# Design review: nanobody variants against an acylphosphatase-2-like protein

Target, an acylphosphatase-2-like protein from Bilateria: MATGGKAESKTSVDFEVFGKVQGVFFRKNTQKTALSHGIVGWVKNTSQGTVQGQCQGTESKMKIMKEWLSKVGSKKSRIDNCDFKNERNIQSFEYRSFKITH

Starting nanobody, numbered sequentially rather than by an antibody scheme: QVQLVESGGGLVQPGGSLRLSCAASGFTLSDVTMNWVRQPPGKGLEWVSAIYSLGDFTYYADSVEGRFTIIRDNDKKMVYLQMTSLKTEDTAVYYCARVKFGYVRGDTSPIKPEGQGTQVTVSS

Modelled complex:
Amino acid sequence: MATGGKAESKTSVDFEVFGKVQGVFFRKNTQKTALSHGIVGWVKNTSQGTVQGQCQGTESKMKIMKEWLSKVGSKKSRIDNCDFKNERNIQSFEYRSFKITH
Amino acid sequence: QVQLVESGGGLVQPGGSLRLSCAASGFTLSDVTMNWVRQPPGKGLEWVSAIYSLGDFTYYADSVEGRFTIIRDNDKKMVYLQMTSLKTEDTAVYYCARVKFGYVRGDTSPIKPEGQGTQVTVSS
């Protein structure tokens, strides 16, 4: 960490997306968007019809990713709500990529 | 009170360019997704483009992708549609619109134009 130069902080957030978000390629597009912005973590469908996961990235990239999860989504999705939980600063990323899990 | 005022339309030849403007007031533009939709003569609304609140995500109907660019300026409370390579099929009244709650991108059902629109006529 450079004291005289400011490294952007890294953050982690858990998310859950509600609406018409399963069967509309939401997870695939979450992964694509995450990878294109240097976001690591995971995403899955839940038995309750939501999409949930965890994102980690630099603060500026996480702002972009959170907008995508809460407002943009995949082409055919309808996002009714997105909960963000456990937002925290982290010293290093806990994942090497962004994966769709089950 | 919410107002959206579209301007910049006109008569143009095929292959020409226009820039449409949308002046927004009565709401916080930076909080909302903004859309351009259009109504061709004798037809219902067609979705054209969307720009999300931070401006990092833009999307276009297949028929205009590569030719139109949506831009927002939150400080000036403006949204623009830069149109190039115009075709006769682009003839329509153009409206900017906001979406108040969940919507499927490209679905015009929840979109109700709030301004008068601006006429674009592309004539050979």

All structures and effects on binding are computational predictions that no experiment has tested.

## Mutant 1: p.Ser53Thr and p.Phe57Arg

Binder Ser53 hydrogen-bonds to target Glu67 and Lys71, while binder Phe57 rests against target Thr33, His37, Ile64, Trp68 and Val72. The predicted effect of p.Ser53Thr with p.Phe57Arg is weaker binding, so the starting design remains the running best.

The mutant cannot be placed reliably on the target. Arginine may put a charge into a largely hydrophobic patch, and threonine may crowd a close polar contact, but their effects cannot be separated.

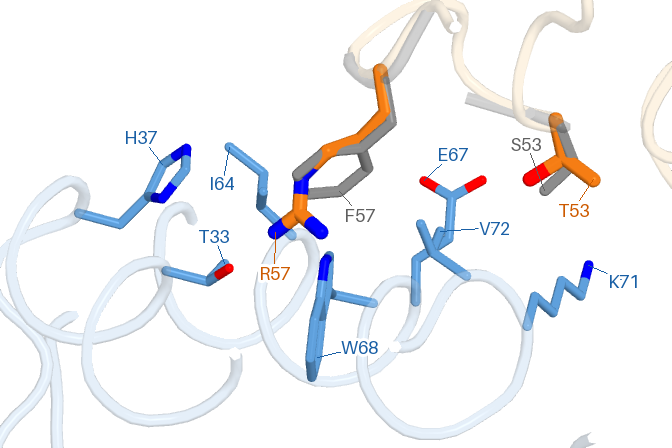
Replacements p.Ser53Thr and p.Phe57Arg laid onto the earlier pose, with old side chains gray, new ones orange and target residues, including Ile64, Glu67 and Trp68, blue. These views use one predicted model apiece and draw its polar contacts as dashes; the text counts only contacts that most of the models share.

## Mutant 2: p.Tyr103Leu

Binder Tyr103 only grazes target Ser77. Benchmarked against the running best, the p.Tyr103Leu mutant ranks lower for predicted binding and is set aside.

No dependable binding arrangement emerges, and losing so light a contact does not explain the result.

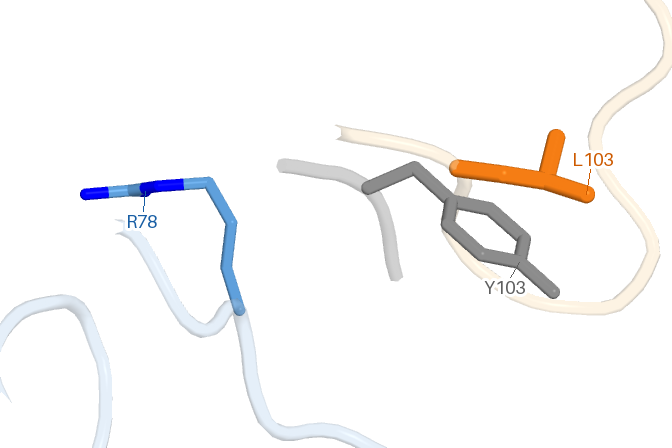
Replacement p.Tyr103Leu beside target Arg78.

## Mutant 3: p.Ser53Lys

Binder Ser53 hydrogen-bonds to target Glu67 and Lys71, and its backbone also engages Glu67. There is reason to expect that p.Ser53Lys makes binding weaker, and serine stays.

The modeled pose becomes uncertain. Lysine could in principle pair with the glutamate, but it is probably too long for this spot and would bring positive charge near target Lys71.

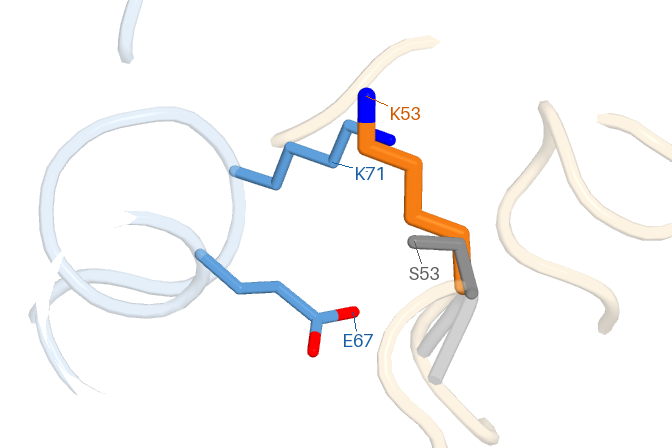
Replacement p.Ser53Lys laid onto the earlier pose, with target Glu67 and Lys71.

## Mutant 4: p.Arg105Asp

Binder Arg105 hydrogen-bonds to the backbone of target Val72 and Gly73, where a helix gives way to a loop. Here is what p.Arg105Asp is predicted to do: it lowers affinity. Arginine is retained.

The mutant has no well-defined placement. Aspartate is shorter and cannot donate hydrogen bonds to backbone carbonyls, which plausibly leaves this helix end unengaged.

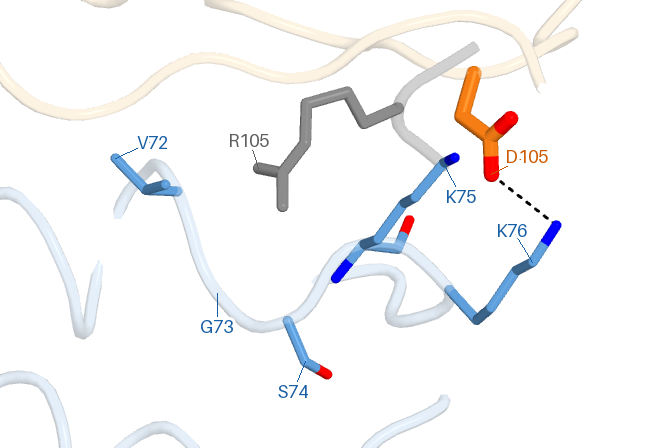
Replacement p.Arg105Asp with target Val72 through Lys76.

## Mutant 5: p.Asp56Val

Binder Asp56 lies against target Ile64, close to the like charge of target Glu67. The expected effect of p.Asp56Val is that binding gets much stronger, and this mutant becomes the running best.

Valine keeps the Ile64 contact. Binder Leu54 now reaches that isoleucine too, while binder Phe57 loses target His37. The gain probably comes from removing charge repulsion and giving a hydrophobic helix residue a nonpolar partner.

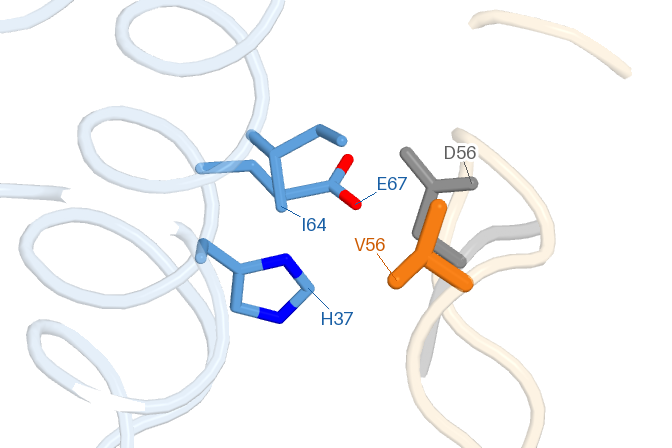
Replacement p.Asp56Val with target His37, Ile64 and Glu67.

## Mutant 6: p.Tyr52Met and p.Leu54His

Binder Tyr52 leans on target Lys71 and Val72. Binder Leu54 covers target Lys63, Ile64 and Glu67, and its backbone hydrogen-bonds to that glutamate. Against the running best, p.Tyr52Met with p.Leu54His ranks far lower for predicted binding, and neither is kept.

The complex is too uncertain to assign contacts. Losing the aromatic ring, making position 54 more polar, or both could spoil the fit along the target helix.

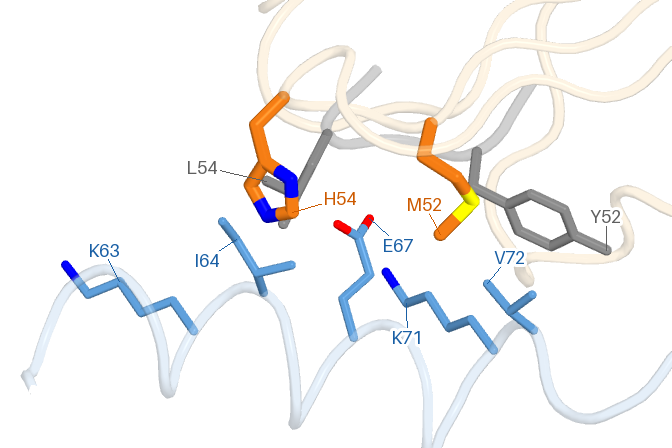
Replacements p.Tyr52Met and p.Leu54His with target Lys63, Ile64, Glu67, Lys71 and Val72.

## Mutant 7: p.Arg105Gln

Binder Arg105 still bonds to the backbone of target Val72 and Gly73. There is reason to expect that p.Arg105Gln makes binding much weaker, so the running best stands.

Glutamine keeps the hydrogen bond to Val72 but loses Gly73. A neutral donor appears insufficient: arginine's reach and positive charge probably both suit the carbonyls exposed at the end of the helix.

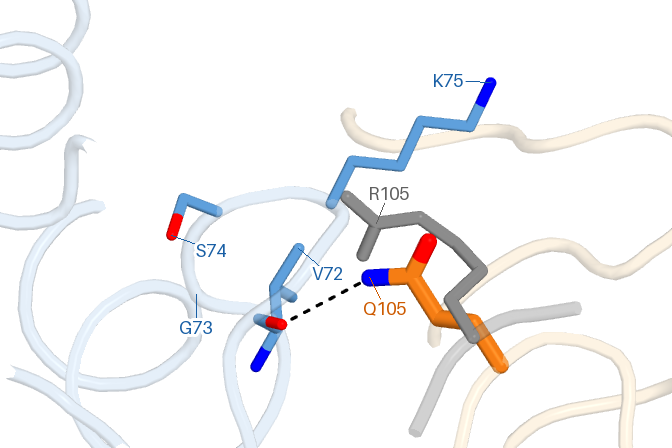
Replacement p.Arg105Gln with target Val72 through Lys75.

## Mutant 8: p.Phe101Arg and p.Tyr103Gln

Binder Phe101 has no consistent partner on the target, and binder Tyr103 only brushes target Ser77 and Arg78. Here is what p.Phe101Arg and p.Tyr103Gln do together: they raise predicted affinity. Both enter the running best.

Arg101 settles against target Asp80, while Gln103 makes no lasting contact. A positive side chain near that acidic strand residue may help, although no salt bridge is seen and this mutant alone cannot divide the credit.

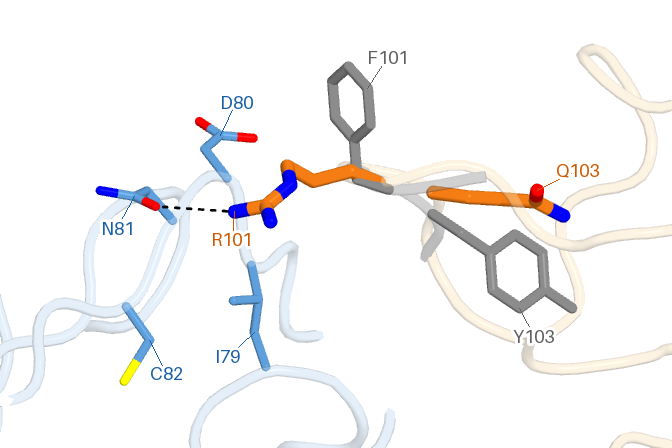
Replacements p.Phe101Arg and p.Tyr103Gln with target Ile79, Asp80, Asn81 and Cys82.

## Mutant 9: p.Val104Arg

Binder Val104 sits against target Arg78. The predicted effect of p.Val104Arg is that binding gets weaker, and valine stays.

The new arginine contacts target Lys76 instead. Both target residues are basic, so the added positive charge is probably unwelcome, and the lost packing may add to the cost.

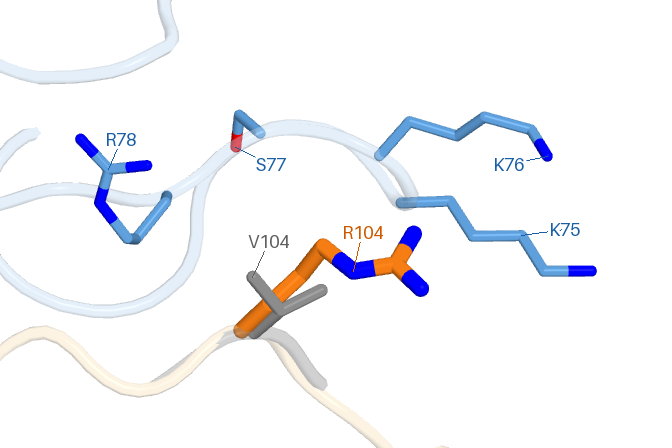
Replacement p.Val104Arg with target Lys75, Lys76, Ser77 and Arg78.

## Mutant 10: p.Phe57Leu and p.Arg105Phe

Binder Phe57 contacts target Thr33, Ile64, Trp68 and Val72, and binder Arg105 here bonds to the target backbone at Val72. Benchmarked against the running best, p.Phe57Leu with p.Arg105Phe ranks far lower for computed binding and is dropped.

No trustworthy pose results. Leucine may cover the hydrophobic patch less fully, and phenylalanine cannot make arginine's hydrogen bonds. Either could be responsible.

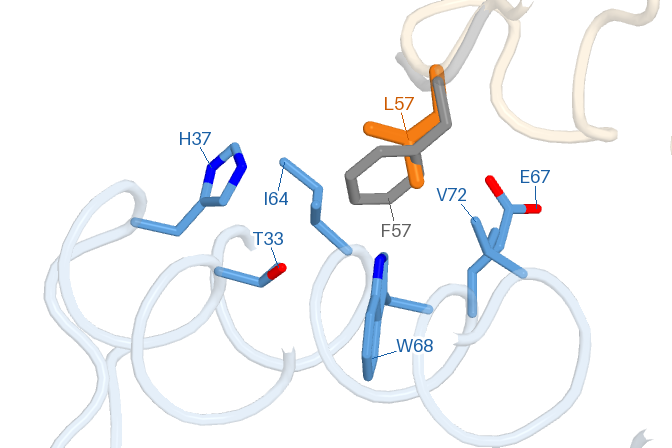
Replacement p.Phe57Leu laid onto the earlier pose, with target Thr33, Ile64, Trp68 and Val72.

## Mutant 11: p.Thr33Gly

The binder's own Thr33 makes only glancing contact with target Lys71. There is reason to expect that p.Thr33Gly makes binding stronger, and it joins the running best.

Glycine has no persistent target contact. Elsewhere, binder Val104 gains target Lys76, and binder Ser53 loses its hydrogen bond to target Lys71. Removing the side chain may let the neighboring loops settle differently, but the contacts do not clearly explain the gain.

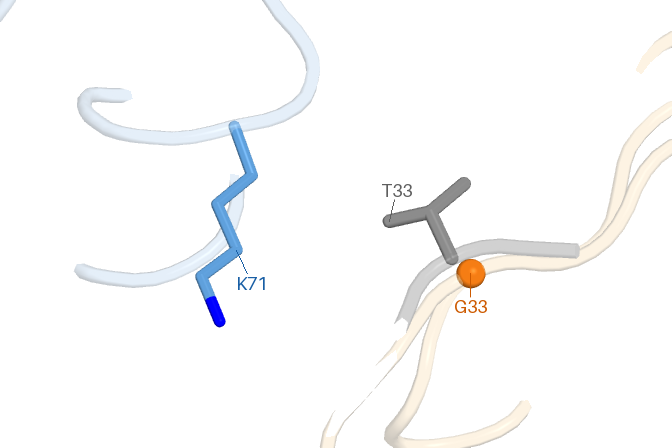
Binder replacement p.Thr33Gly near target Lys71.

## Mutant 12: p.Gln103Tyr

Binder Gln103 now lightly touches target Ser77. Here is what restoring tyrosine with p.Gln103Tyr is predicted to do: it keeps affinity about the same. The running best retains glutamine.

Tyrosine skims target Ser77 and Arg78, and binder Arg101 regains contact with target Asp80, which comes and goes between models. Since glutamine and tyrosine are roughly interchangeable here, the gain in mutant 8 probably owes more to Arg101.

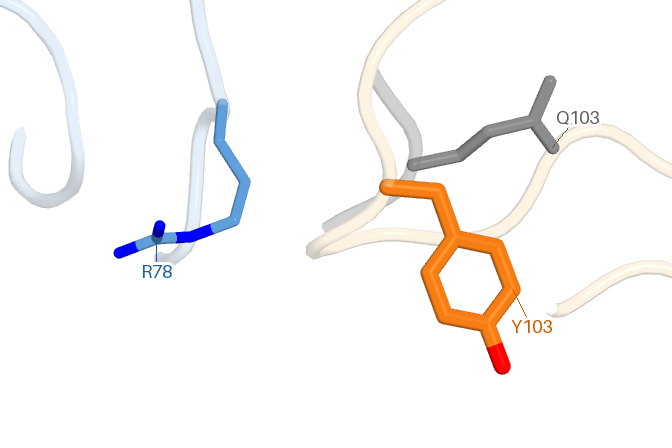
Replacement p.Gln103Tyr beside target Arg78.

## Mutant 13: p.Tyr52Thr

Binder Tyr52 lies across target Lys71 and Val72. The predicted effect of p.Tyr52Thr is much weaker binding, so tyrosine stays.

Threonine instead touches and hydrogen-bonds to target Glu67. Binder Gln103 picks up target Lys71 and bonds to the target backbone at Val72 and Ser77, while binder Val104 loses target Lys76 and Arg78. The new hydrogen bonds apparently cannot make up for the lost packing.

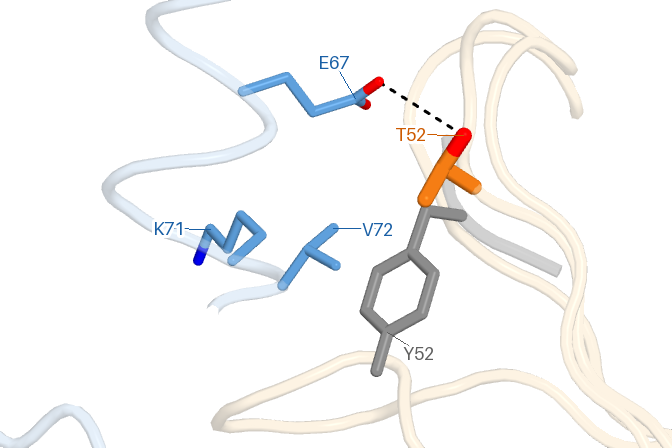
Replacement p.Tyr52Thr with target Glu67, Lys71 and Val72.

## Mutant 14: p.Val104Ile

Binder Val104 rests on target Lys76 and Arg78. Benchmarked against the running best, the p.Val104Ile mutant ranks about equally for predicted binding and is not carried forward.

Isoleucine meets the same residues, so its extra carbon seems to find nothing more to bury.

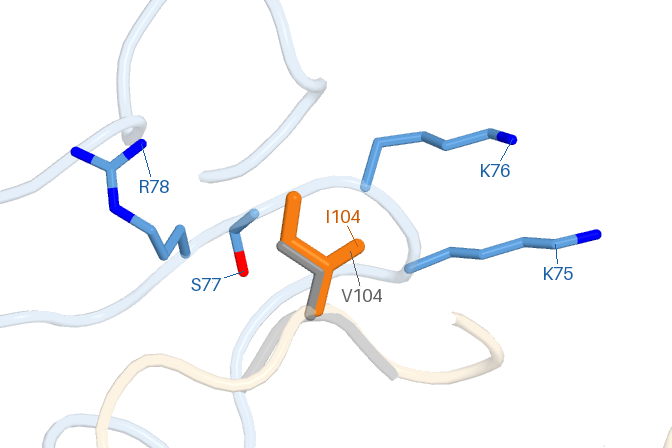
Replacement p.Val104Ile with target Lys75 through Arg78.

## Mutant 15: p.Gly102Ile and p.Val104Trp

Binder Gly102 hydrogen-bonds, backbone to backbone, with target strand residue Ile79, and binder Val104 contacts target Lys76 and Arg78. There is reason to expect that p.Gly102Ile with p.Val104Trp makes binding much weaker. Neither is adopted.

Ile102 loses the backbone pairing and merely grazes target Arg78, while Trp104 lies on target Ser77. Binder Arg105 also loses its bond to target Val72. Added bulk at either position may push the loop away from the strand.

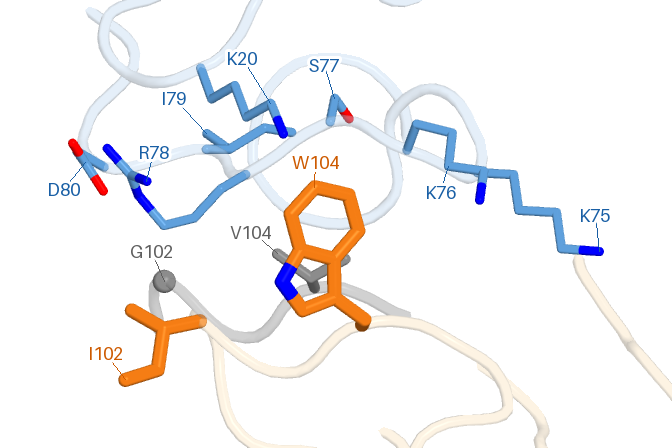
Replacements p.Gly102Ile and p.Val104Trp with target Lys20 and Lys75 through Asp80.

## Mutant 16: p.Phe57Asn and p.Arg105Trp

Binder Phe57 covers target Thr33, Ile64, Trp68 and Val72, while binder Arg105 bonds to the target backbone at Val72 and Gly73. Here is the prediction for p.Phe57Asn with p.Arg105Trp: affinity falls sharply. The running best is unchanged.

The mutant finds no convincing orientation. Small, polar asparagine is probably a poor match for the hydrophobic patch, and tryptophan lacks arginine's charge and flexibility, though neither replacement is tested alone.

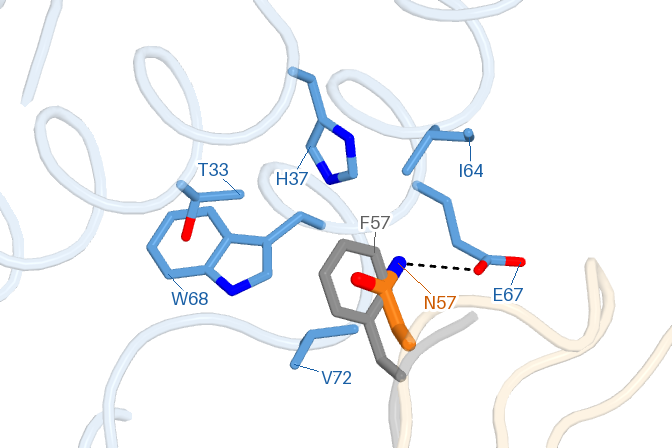
Replacement p.Phe57Asn with target Thr33, Ile64, Trp68 and Val72.

## Mutant 17: p.Asp31Ile and p.Tyr59Ile

The backbone of binder Asp31 hydrogen-bonds to target Lys71, and binder Tyr59 touches target Val72. The expected effect of p.Asp31Ile with p.Tyr59Ile is that binding gets weaker, and both are discarded.

Ile31 scarcely reaches Lys71, and Ile59 has no stable partner. Binder Asp62 gains a salt bridge to target Lys75, which binder Arg105 now also touches. However, Arg105 loses its bond to target Val72, and binder Val104 loses target Lys76. These losses seem to outweigh the new ion pair, with each replacement's share unresolved.

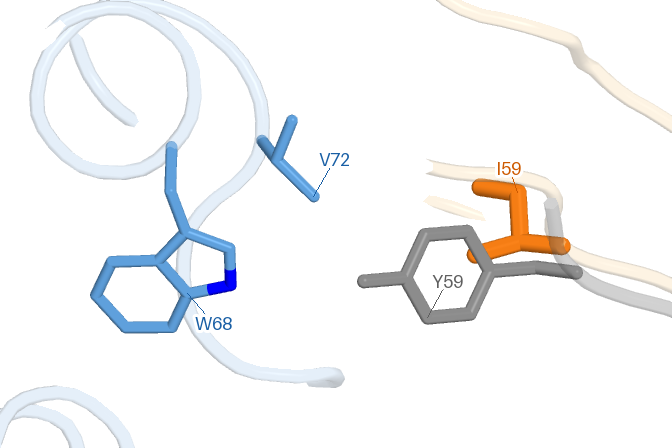
Replacement p.Tyr59Ile with target Trp68 and Val72.

## Mutant 18: p.Tyr52Phe and p.Val104Tyr

Binder Tyr52 meets target Lys71 and Val72, and binder Val104 meets target Lys76 and Arg78. Against the running best, p.Tyr52Phe with p.Val104Tyr ranks lower for modeled binding and is set aside.

Phe52 keeps the same partners. Tyr104 spreads over target Lys20, Lys76, Ser77 and Arg78, hydrogen-bonding to the last. Binder Arg101 touches target Asp80 and bonds to target Asn81. These richer contacts do not explain the decline.

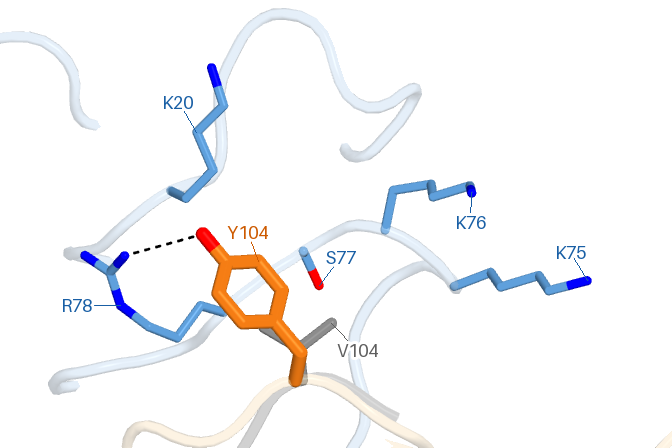
Replacement p.Val104Tyr with target Lys20 and Lys75 through Arg78.

## Mutant 19: p.Val104Tyr

Binder Val104, lying against target Lys76 and Arg78, now changes alone. There is reason to expect that p.Val104Tyr makes binding neither appreciably stronger nor weaker, so valine remains.

Tyr104 makes the same contacts as in mutant 18, and binder Arg101 again touches target Asp80. The comparison points to p.Tyr52Phe as the cost in that pair. The hydroxyl of binder Tyr52 therefore seems to matter, although no target hydrogen bond shows why.

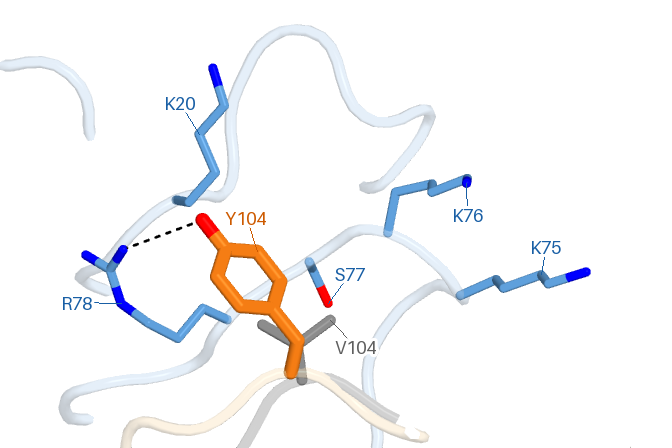
Replacement p.Val104Tyr beside target Lys20, Lys75, Lys76, Ser77 and Arg78.

## The final design

The overall best is mutant 11, which carries p.Thr33Gly, p.Asp56Val, p.Phe101Arg and p.Tyr103Gln. Its predicted binding ranks far above that of the start, and its interface is modeled with confidence.

Final sequence: QVQLVESGGGLVQPGGSLRLSCAASGFTLSDVGMNWVRQPPGKGLEWVSAIYSLGVFTYYADSVEGRFTIIRDNDKKMVYLQMTSLKTEDTAVYYCARVKRGQVRGDTSPIKPEGQGTQVTVSS

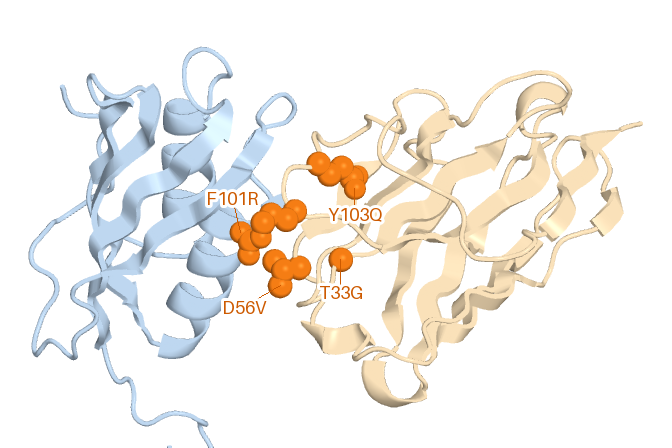
The whole final complex, with the target pale blue, the binder pale orange and side chains that differ from the start as orange spheres.

## What this target wants from a binder

Along the target helix from Lys63 to Val72, the predictions favor aromatic and nonpolar cover from binder Tyr52, Leu54, Val56, Phe57 and Tyr59. The evidence is clearest for tyrosine at 52 and for valine over an acid at 56, near target Glu67. Positions 54, 57 and 59 change only in paired replacements, so their needs are less certain. Small, polar binder Ser53 suits target Glu67, and the backbone of binder Asp31 holds target Lys71.

At the helix end and the following loop and strand, the models favor binder Arg105 against the target backbone, Gly102 pairing with target Ile79, and probably Arg101 near target Asp80. Binder position 104 accepts uncharged valine, isoleucine or tyrosine, 103 accepts glutamine or tyrosine, and 33 does better as glycine than threonine.

On the binder, the predictions argue against lysine at 53, aspartate at 56, leucine at 103, arginine at 104, added bulk at 102 and 104 together, and giving up Tyr52 or Arg105. They favor matching charge and preserving the helix packing and backbone hydrogen bonds over simply adding contacts.